# Ranking antibody variants against a YxeA family protein

The target is a YxeA family protein from Bacillales.

Target sequence: MKKKIGWIIATSTALIAAAPLYYFITLSLYEPSEDLYHFPVPTHAKLVGDNEHGHQYDWSRASEENGIPYGFEMVLKANGWEKGEREGASVYYTKGDHTIDLMSTSKHLDILRVDR

Starting antibody Fv, numbered sequentially along each chain: VH: QVQLVQSGAEVKKPGSSVKVSCKASGGTLTSNWIHWVRQAPGQGLEWIGRIALNSGETNYNQKFKGRATITADKSTSTAYMELSSLRSEDTAVYYCARPTNYYGNLLAYWGQGTLVTVSS VL: QIQLTQSPSSLSASVGDRVTITCSASSSIFNIYWYQQKPGKAPKAWIYYNDKLLSGVPSRFSGSGSGTDYTLTISSLQPEDFATYYCQQHIPLRFTFGGGTKVEIK

Backbone model:
């Protein structure tokens, strides 16, 4: 009986601890881009284009059908970016007076400043 | 099947207004947005603006801001474009168009067009 | 606002010719879209993301370009390719069309 209760407590404690660990690890996969109003950018995304409108990346986790991974959406929300309506491959995010056009396509990610 | 059905052709006098409708139907692959594009006779395509059917959010080509009003009826999936203070140069075919959730921001589906003629 | 300049405004070519249409942006962009329009018809989606053909678009069509300069190429012109072609961009939340290129077949 005590061994079974210990197992239940240990399992429950491990499940409770997993959520903060997942959250912290997920946050570490993204870094703010100063040129994009500190918009989080995946650390593994490879910059392939840069102009006055924003940045273009190759990123293996970008999807056209599903958009961006849930972890990325969670990081955006945690950093104060509010998700707007989806238009085609674009989703617009706002924080204060800043708007970002986040365009996700198969293995490509365009992150564009709006109103520049 | 995604369809965009527009209201019929209109003949208007200068100084009046016109309101064109665009009823959207079909498709889980379609975007929430409806765009308005016009084409004067023998001319190219000109973007007027767009609306999100769910939220009512709009964006306009600055050329038309102040004269164009785009609205939506969410319950009927219908967008409207009203153009006021009509001039002869507003004579054009007016299209509604809709992107999908695929193909980037391509305007994949187009209405049949509504001819608006402005003549004295 | 970004302006798109298409060149030429019109052209005439024979069946089997290679045809190239250009679209130049007033400032650097990432993506261009192409539409085909036949007389009396609404535009049809043709090419997206610079070089990706929509389903049903013949493989003789191709797109290319980057920065400010983009092209649509028809490798071997066919009679059904008689149409006007428009380029389009939407950065930044502005949807701009080129002036169009009318392709006439002799």
């Amino acid at each position: 009986m005590k061994k079974k209760i210990g197992w239940i407590i240990a399992t429950s404690t491990a499940l409770i601890a997993a959520a903060p660990l997942y959250y912290f690890i997920t946050l570490s996969l993204y870094e703010p881009s100063e040129d994009l109003y500190h918009f989080p950018v995946p650390t593994h995304a490879k910059l392939v284009g840069d102009n006055e409108h924003g940045h273009q990346y190759d990123w293996s986790r970008a999807s056209e059908e599903n958009g961006i991974p849930y972890g990325f959406e969670m990081v955006l929300k945690a950093n104060g970016w509010e998700k707007g309506e989806r238009e085609g491959a674009s989703v617009y995010y706002t924080k204060g007076d800043h708007t970002i056009d986040l365009m996700s396509t198969s293995k490509h990610l365009d992150i564009l400043r709006v109103d520049r | 099947q995604v369809q965009l059905v527009q209201s019929g052709a209109e003949v208007k006098k200068p100084g009046s207004s016109v309101k064109v409708s665009c009823k959207a139907s079909g498709g889980t692959l379609t975007s929430n947005w409806i765009h308005w594009v016009r084409q004067a006779p023998g001319q190219g395509l000109e973007w007027i603006g767009r609306i999100a059917l769910n939220s009512g959010e709009t964006n306009y080509n600055q050329k038309f801001k102040g004269r164009a009003t785009i609205t939506a009826d969410k319950s009927t999936s219908t967008a409207y474009m009203e153009l006021s203070s009509l001039r002869s140069e507003d004579t054009a075919v007016y299209y509604c168009a809709r992107p999908t959730n695929y193909y980037g921001n391509l305007l994949a589906y187009w209405g049949q067009g509504t001819l608006v003629t402005v003549s004295s | 606002q970004i302006q798109l300049t298409q060149s030429p405004s019109s052209l005439s070519a024979s069946v089997g010719d290679r045809v190239t249409i250009t679209c130049s942006a007033s400032s650097s962009i990432f993506n261009i879209y192409w539409y085909q329009q036949k007389p009396g018809k609404a535009p049809k989606a043709w090419i997206y993301y610079n070089d990706k053909l929509l389903s049903g678009v013949p493989s003789r069509f191709s797109g290319s370009g980057s920065g400010t300069d983009y092209t649509l190429t028809i490798s071997s012109l066919q009679p059904e390719d008689f149409a006007t072609y428009y380029c389009q961009q939407h950065i930044p939340l502005r949807f701009t069309f080129g002036g169009g290129t009318k392709v006439e077949i002799k």

Every structure here, and every gain, loss or tie, is a computational estimate rather than a measurement.

## H:Pro99→Val and H:Asn105→Gln

Both mutations lie in CDR-H3 (H: and L: mark the heavy and light chains; unprefixed residues are the target's). H:Pro99 only grazes Glu87 and Gly88, while H:Asn105 hydrogen-bonds to Ser90.

The pair is evaluated for its effect on binding, and the computed call is favorable, so this candidate becomes the working design. Valine rests against Glu87 and Gly88. The longer glutamine keeps the Ser90 bond and adds one to the Glu87 backbone. Either could account for the gain.

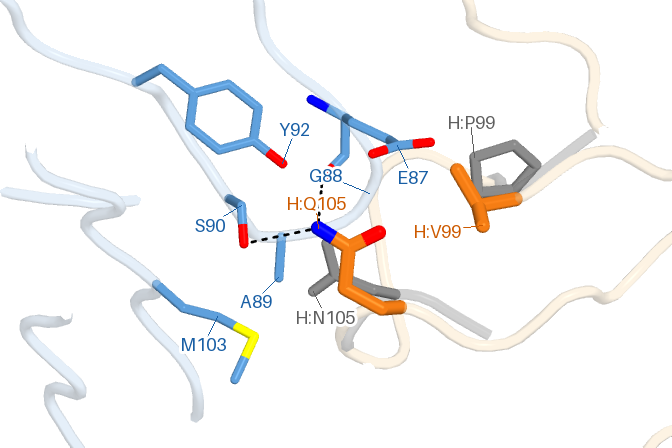
H:Pro99→Val and H:Asn105→Gln near Glu87, Gly88 and Ser90, with old side chains gray, new ones orange and target residues blue. Dashes in these pictures mark polar contacts in a single prediction; the text follows the consensus of the predictions, so the two can differ.

## L:Ser28→Leu and L:Phe30→Asn

In CDR-L1, the backbone of L:Ser28 bonds to Asn51. The L:Phe30 ring lies across Gly49, Asn51, Gly54, His55, Gln56 and Leu112, all in target strands.

Under these mutations, predicted affinity drops sharply, and the working design stands. Leucine merely brushes Asn51, and asparagine hardly reaches Gln56 and Asp110. Losing the ring's broad coverage is a likely cause, though the two effects are not separated.

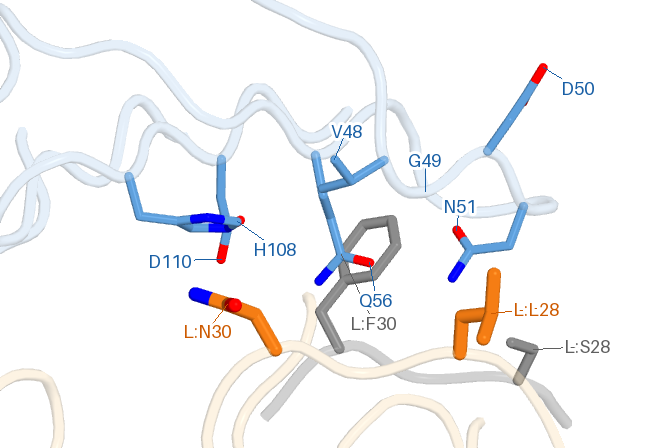
L:Ser28→Leu and L:Phe30→Asn beside Asn51, Gln56 and Asp110.

## H:Trp33→Arg and L:Ile91→Tyr

H:Trp33 in CDR-H1 lies against Glu85 and Glu87 and bonds to the Arg86 backbone. L:Ile91 in CDR-L3 touches His53.

In this model, the pair appears to leave the antibody no better or worse at binding, and it is not kept. Arginine forms a salt bridge with Glu87, and tyrosine bonds to His53 and the Arg113 backbone. These polar contacts may simply offset what tryptophan provides.

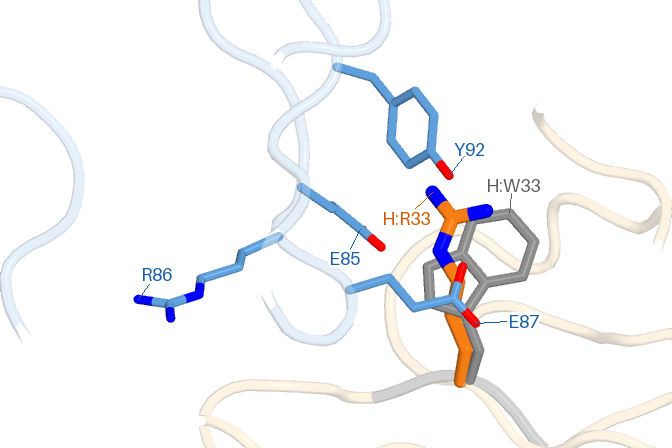
H:Trp33→Arg with Glu85, Arg86 and Glu87.

## L:Phe30→Tyr

This candidate adds a hydroxyl to the ring covering the strands around Gly49 and Gly54.

The predicted effect on binding is strongly unfavorable, so phenylalanine stays. Tyrosine retains only Gln56 and Leu112, and L:Ser28 trades its backbone bond from Asn51 to His53. In this candidate the ring seems to sit differently, uncovering much of the patch.

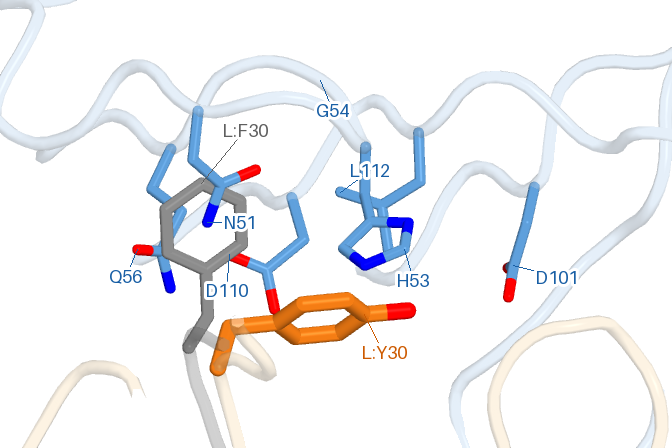
L:Phe30→Tyr near Asn51, Gly54, Gln56 and Leu112.

## H:Val99→Pro

H:Val99, which contacts Glu87 and Gly88, returns to proline while H:Gln105 remains.

Under this mutation, modelled affinity goes down, and valine is retained. Proline again makes only glancing contact. This isolates a contribution from valine, probably through the closer fit of its branched side chain.

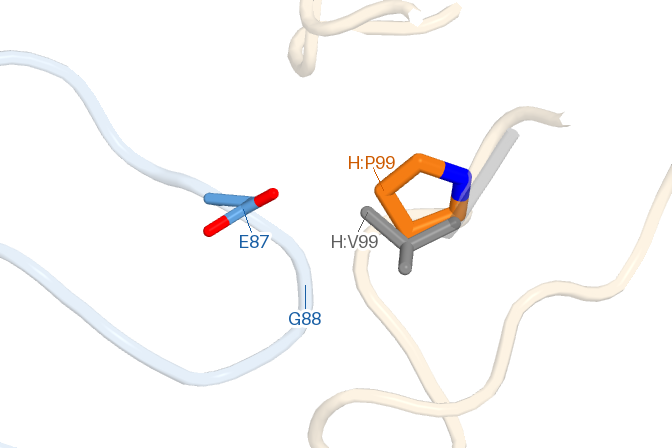
H:Val99→Pro beside Glu87 and Gly88.

## L:Pro92→Asn

L:Pro92 in CDR-L3 sits against Asp101, Leu112 and Val114.

In the model, this mutation appears to make the antibody a better binder, and it joins the working design. Asparagine meets Asp115 and hydrogen-bonds to its backbone. An exposed loop backbone plausibly suits an amide, which offers bonds that proline's side chain cannot, although heavy-chain contacts also shift.

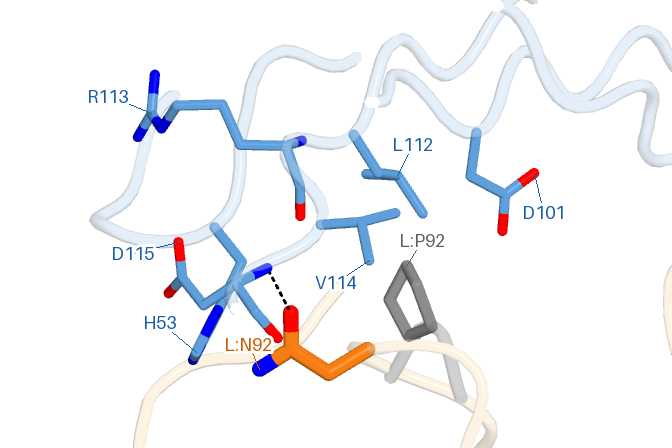
L:Pro92→Asn with Asp101, Leu112, Val114 and Asp115.

## H:Gly104→Leu and L:Phe30→Leu

H:Gly104 in CDR-H3 pairs backbone to backbone with Ala89. L:Phe30 covers its strand patch, which now includes Asp50.

The computed call on binding is strongly unfavorable, and neither mutation is kept. H:Leu104 touches Ala89 and Thr105, but its backbone bonds to Glu64 instead. L:Leu30 reaches only Gln56 and Leu112. Both the lost pairing and the missing flat ring could contribute.

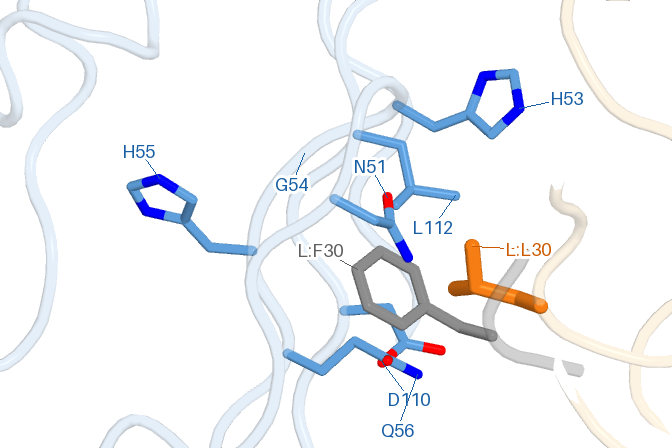
L:Phe30→Leu near Asn51, Gly54, Gln56 and Leu112.

## H:His35→Tyr

H:His35 in CDR-H1 presses against Glu87 and hydrogen-bonds to it.

With tyrosine, predicted affinity falls steeply, so histidine stays. Tyrosine makes the same kinds of contact with Glu87, which leaves the drop unexplained at this position. Its larger ring may disturb neighbors: H:Ser31 loses Glu87, H:Trp33 loses Glu85, and H:Arg50 loses its bond to Tyr92.

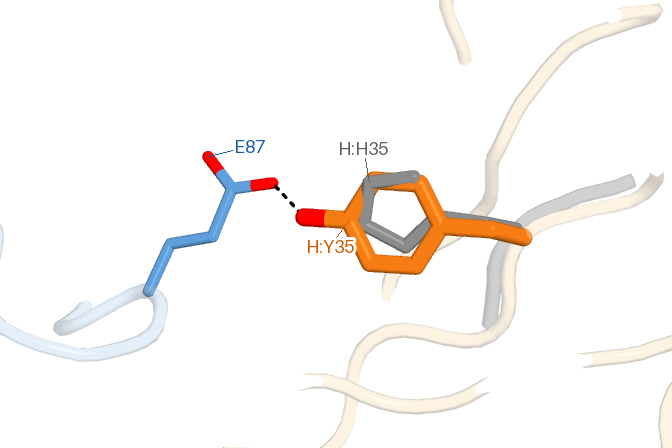
H:His35→Tyr beside Glu87.

## H:Trp33→Phe and H:Tyr102→Phe

H:Trp33 spans Glu85 and Glu87 and bonds to the Arg86 backbone. H:Tyr102 in CDR-H3 leans on the loop residues Glu64 and Glu65.

The modelled antibody appears to bind about as well as before, and the working design is unchanged. Both phenylalanines preserve the packing, while the Arg86 bond disappears. That bond therefore seems dispensable.

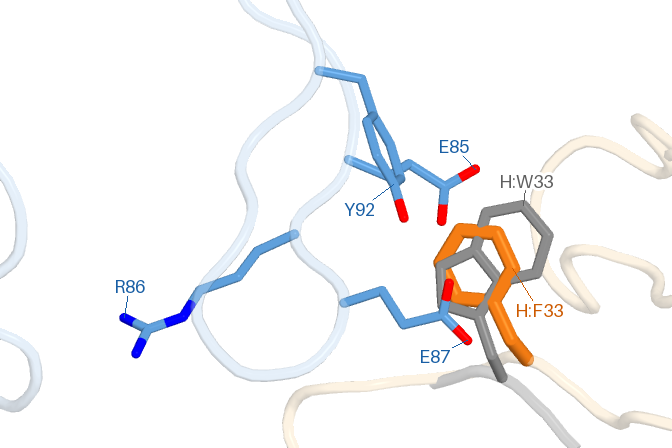
H:Trp33→Phe with Glu85, Arg86 and Glu87.

## H:Trp33→Tyr and H:Glu57→Lys

The same tryptophan over Glu85 and Glu87 changes alongside H:Glu57 in CDR-H2, whose negative charge lies near that of Glu85.

The predicted verdict on binding is neutral, and the pair is set aside. Tyrosine contacts Glu85, Glu87 and Tyr92, while lysine finds no lasting partner. The repulsion being removed may be weak, perhaps screened by water.

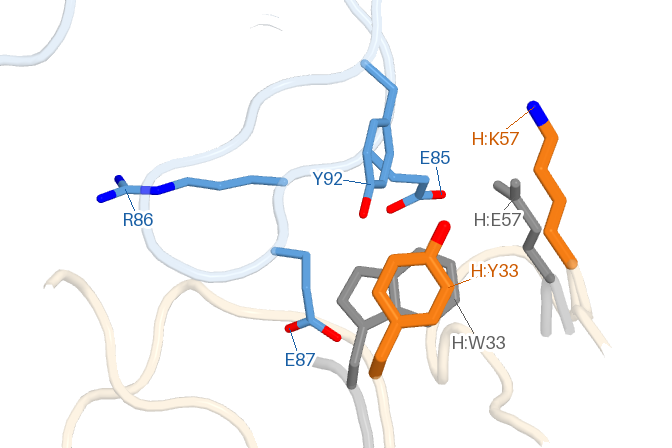
H:Trp33→Tyr and H:Glu57→Lys near Glu85, Glu87 and Tyr92.

## L:Tyr49→Ser

L:Tyr49 in CDR-L2 hydrogen-bonds to Gln56 and Asp110 and rests on Met103 and His108.

Under this mutation, computed affinity holds steady; the working design keeps tyrosine. Serine makes no stable target contact, so the contacts do not explain the tie. Possibly tyrosine's bonds only repay the cost of displacing water from those polar groups.

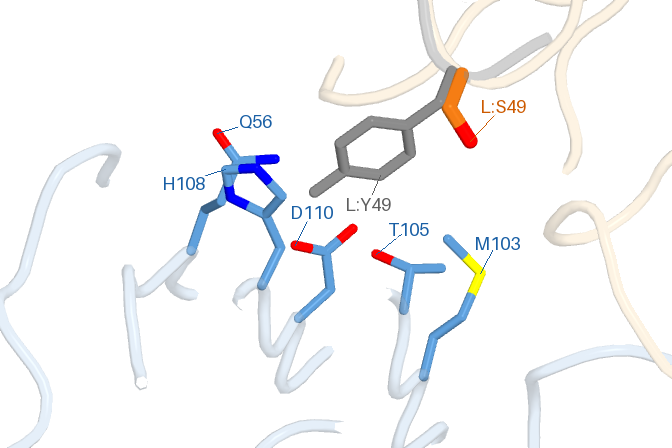
L:Tyr49→Ser with Gln56, Met103, His108 and Asp110.

## H:Glu57→Leu and L:Phe30→Tyr

This candidate removes the negative charge near Glu85 and again adds a hydroxyl to the ring over Gly49 and Gly54, now with L:Asn92 present.

In this model, binding appears neither better nor worse, and neither mutation is adopted. Leucine skims Glu85. This time tyrosine covers nearly the whole patch and bonds to Asn51 and the backbones of Gly49, Asp50, Asn51 and Gly54. The contrast with its earlier result suggests that how the ring sits is decisive, though it is unclear what permits this fit.

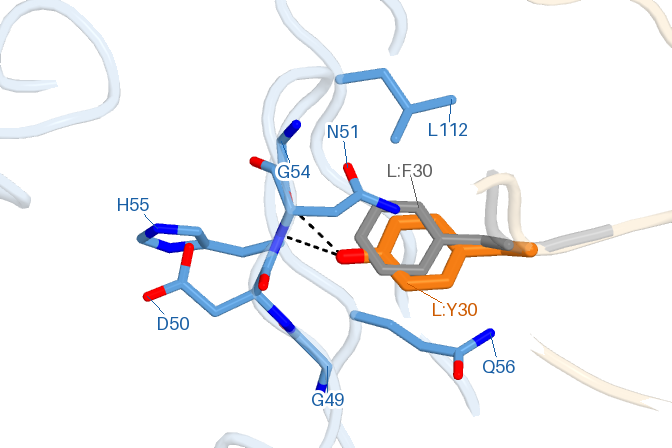
L:Phe30→Tyr beside Gly49, Asp50, Asn51 and Gly54.

## H:Thr30→Ser and L:Ile91→Leu

H:Thr30 in CDR-H1 scarcely reaches Arg86, and L:Ile91 lies against His53.

Assessed for binding, the pair receives a neutral prediction and is not carried forward. Serine stays peripheral, while leucine keeps His53 and adds Leu112. Such conservative changes probably alter too little to matter.

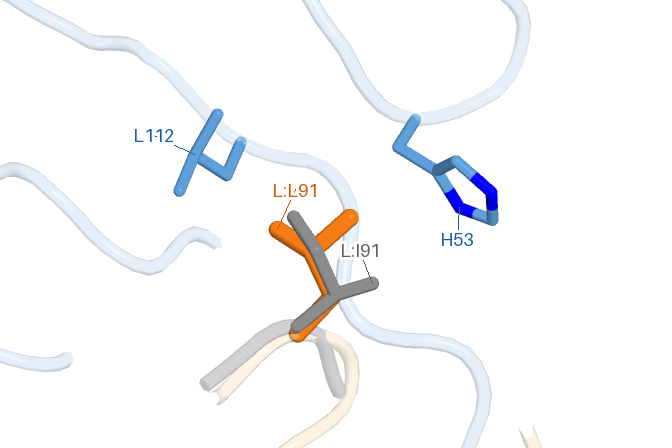
L:Ile91→Leu with His53 and Leu112.

## H:Tyr102→Phe and L:Ser27→Glu

H:Tyr102 contacts Glu64 and Glu65, and L:Ser27 in CDR-L1 hydrogen-bonds to His53.

Expected affinity stays level, leaving the working design as it is. Phenylalanine again preserves the packing, suggesting that the hydroxyl is unnecessary. Glutamate keeps the His53 bond but brings a like charge near Glu52.

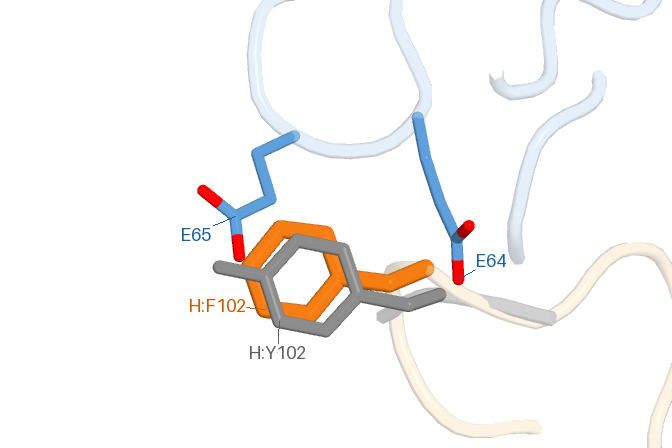
H:Tyr102→Phe beside Glu64 and Glu65.

## H:Thr100→Ile and L:Ile91→Thr

H:Thr100 in CDR-H3 lightly brushes Gly88, and L:Ile91 touches His53.

The model suggests an equally capable binder, and the pair is not kept. Both new residues repeat the old contacts. The light-chain position seems permissive, since side chains of varied size and polarity all reach His53.

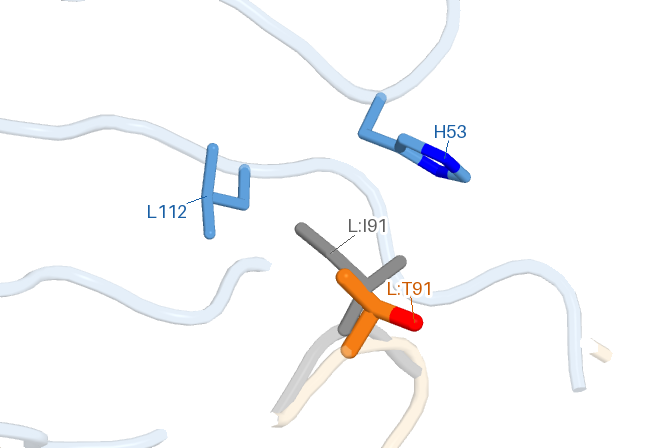
L:Ile91→Thr near His53 and Leu112.

## H:Arg50→Leu and L:Leu93→Ile

H:Arg50 in CDR-H2 forms a salt bridge with Glu87 and both touches and bonds to Tyr92. L:Leu93 in CDR-L3 contacts Tyr92 and Val114.

The computed effect on binding is neutral, so the working design stands. Isoleucine keeps both partners, but H:Leu50 has no steady contact. Rearranged hydrogen bonds may compensate: H:His35 releases Glu87, while the backbones of H:Asn32 and H:Trp33 take it up.

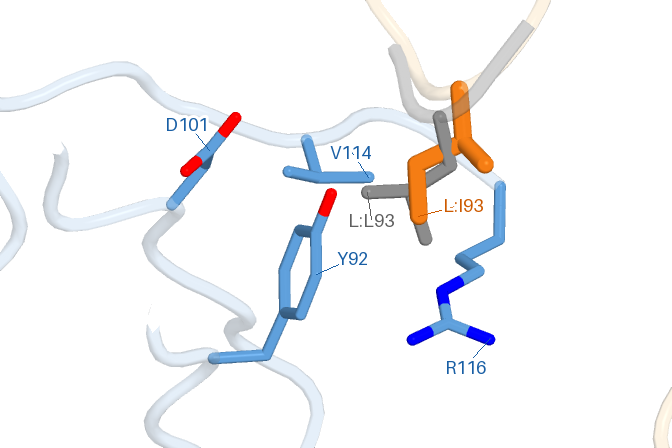
L:Leu93→Ile with Tyr92 and Val114.

## L:Ser28→Asn and L:Phe95→Arg

L:Ser28 touches Asn51 and bonds to it through its own backbone. L:Phe95 in CDR-L3 just grazes Glu87.

Under these mutations, predicted affinity goes down, and both are dropped. Asparagine bonds to Glu52, its backbone bond moves to His53, and arginine forms a salt bridge with Glu87. However, H:Ser31 and H:His35 lose their packing against Glu87. Crowding there or the shift in CDR-L1 may outweigh the new bonds.

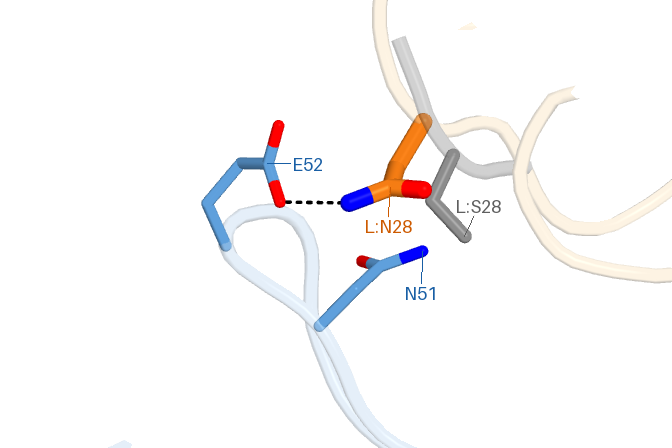
L:Ser28→Asn beside Asn51 and Glu52.

## What this target wants from a binder

The top-ranked design carries H:Pro99→Val, H:Asn105→Gln and L:Pro92→Asn. It is predicted to bind far better than the start, with a confidently modelled interface.

Its sequence: VH: QVQLVQSGAEVKKPGSSVKVSCKASGGTLTSNWIHWVRQAPGQGLEWIGRIALNSGETNYNQKFKGRATITADKSTSTAYMELSSLRSEDTAVYYCARVTNYYGQLLAYWGQGTLVTVSS VL: QIQLTQSPSSLSASVGDRVTITCSASSSIFNIYWYQQKPGKAPKAWIYYNDKLLSGVPSRFSGSGSGTDYTLTISSLQPEDFATYYCQQHINLRFTFGGGTKVEIK

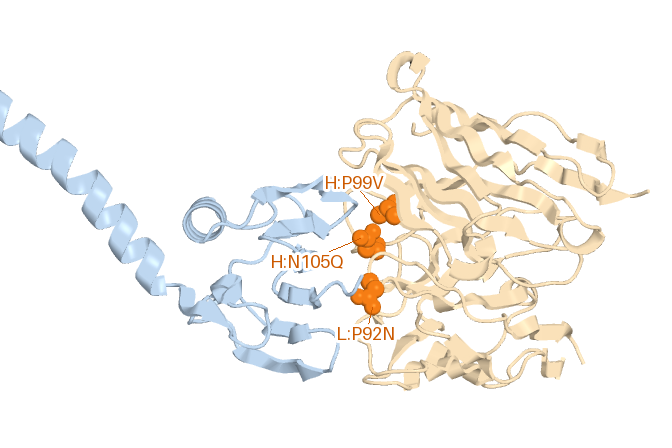
The whole complex, with the target pale blue, the antibody pale orange and the side chains that differ from the start as orange spheres.

On the light chain, the predictions favor an aromatic ring at L:30 spread across the strands around Gly49 and Gly54. Phenylalanine is the dependable choice, since tyrosine fits in only one of two settings, and the candidates carrying leucine or asparagine fare far worse. They also favor asparagine over proline at L:92, within reach of the Asp115 backbone.

On the heavy chain, they favor a close fit around Glu87, with valine at H:99 and compact histidine at H:35. Proline at the former and tyrosine at the latter are best avoided. H:Gln105 bonds to Ser90 and Tyr92, and H:Gly104 pairs with the Ala89 backbone, though neither is tested alone.

The predictions tolerate the substitutions tried at H:33, H:50, H:57, H:102, L:49 and L:91, mostly in pairs. An extra hydrogen bond or salt bridge does not reliably raise predicted affinity, so the priority is to preserve the ring's coverage at L:30 and the packing around Glu87.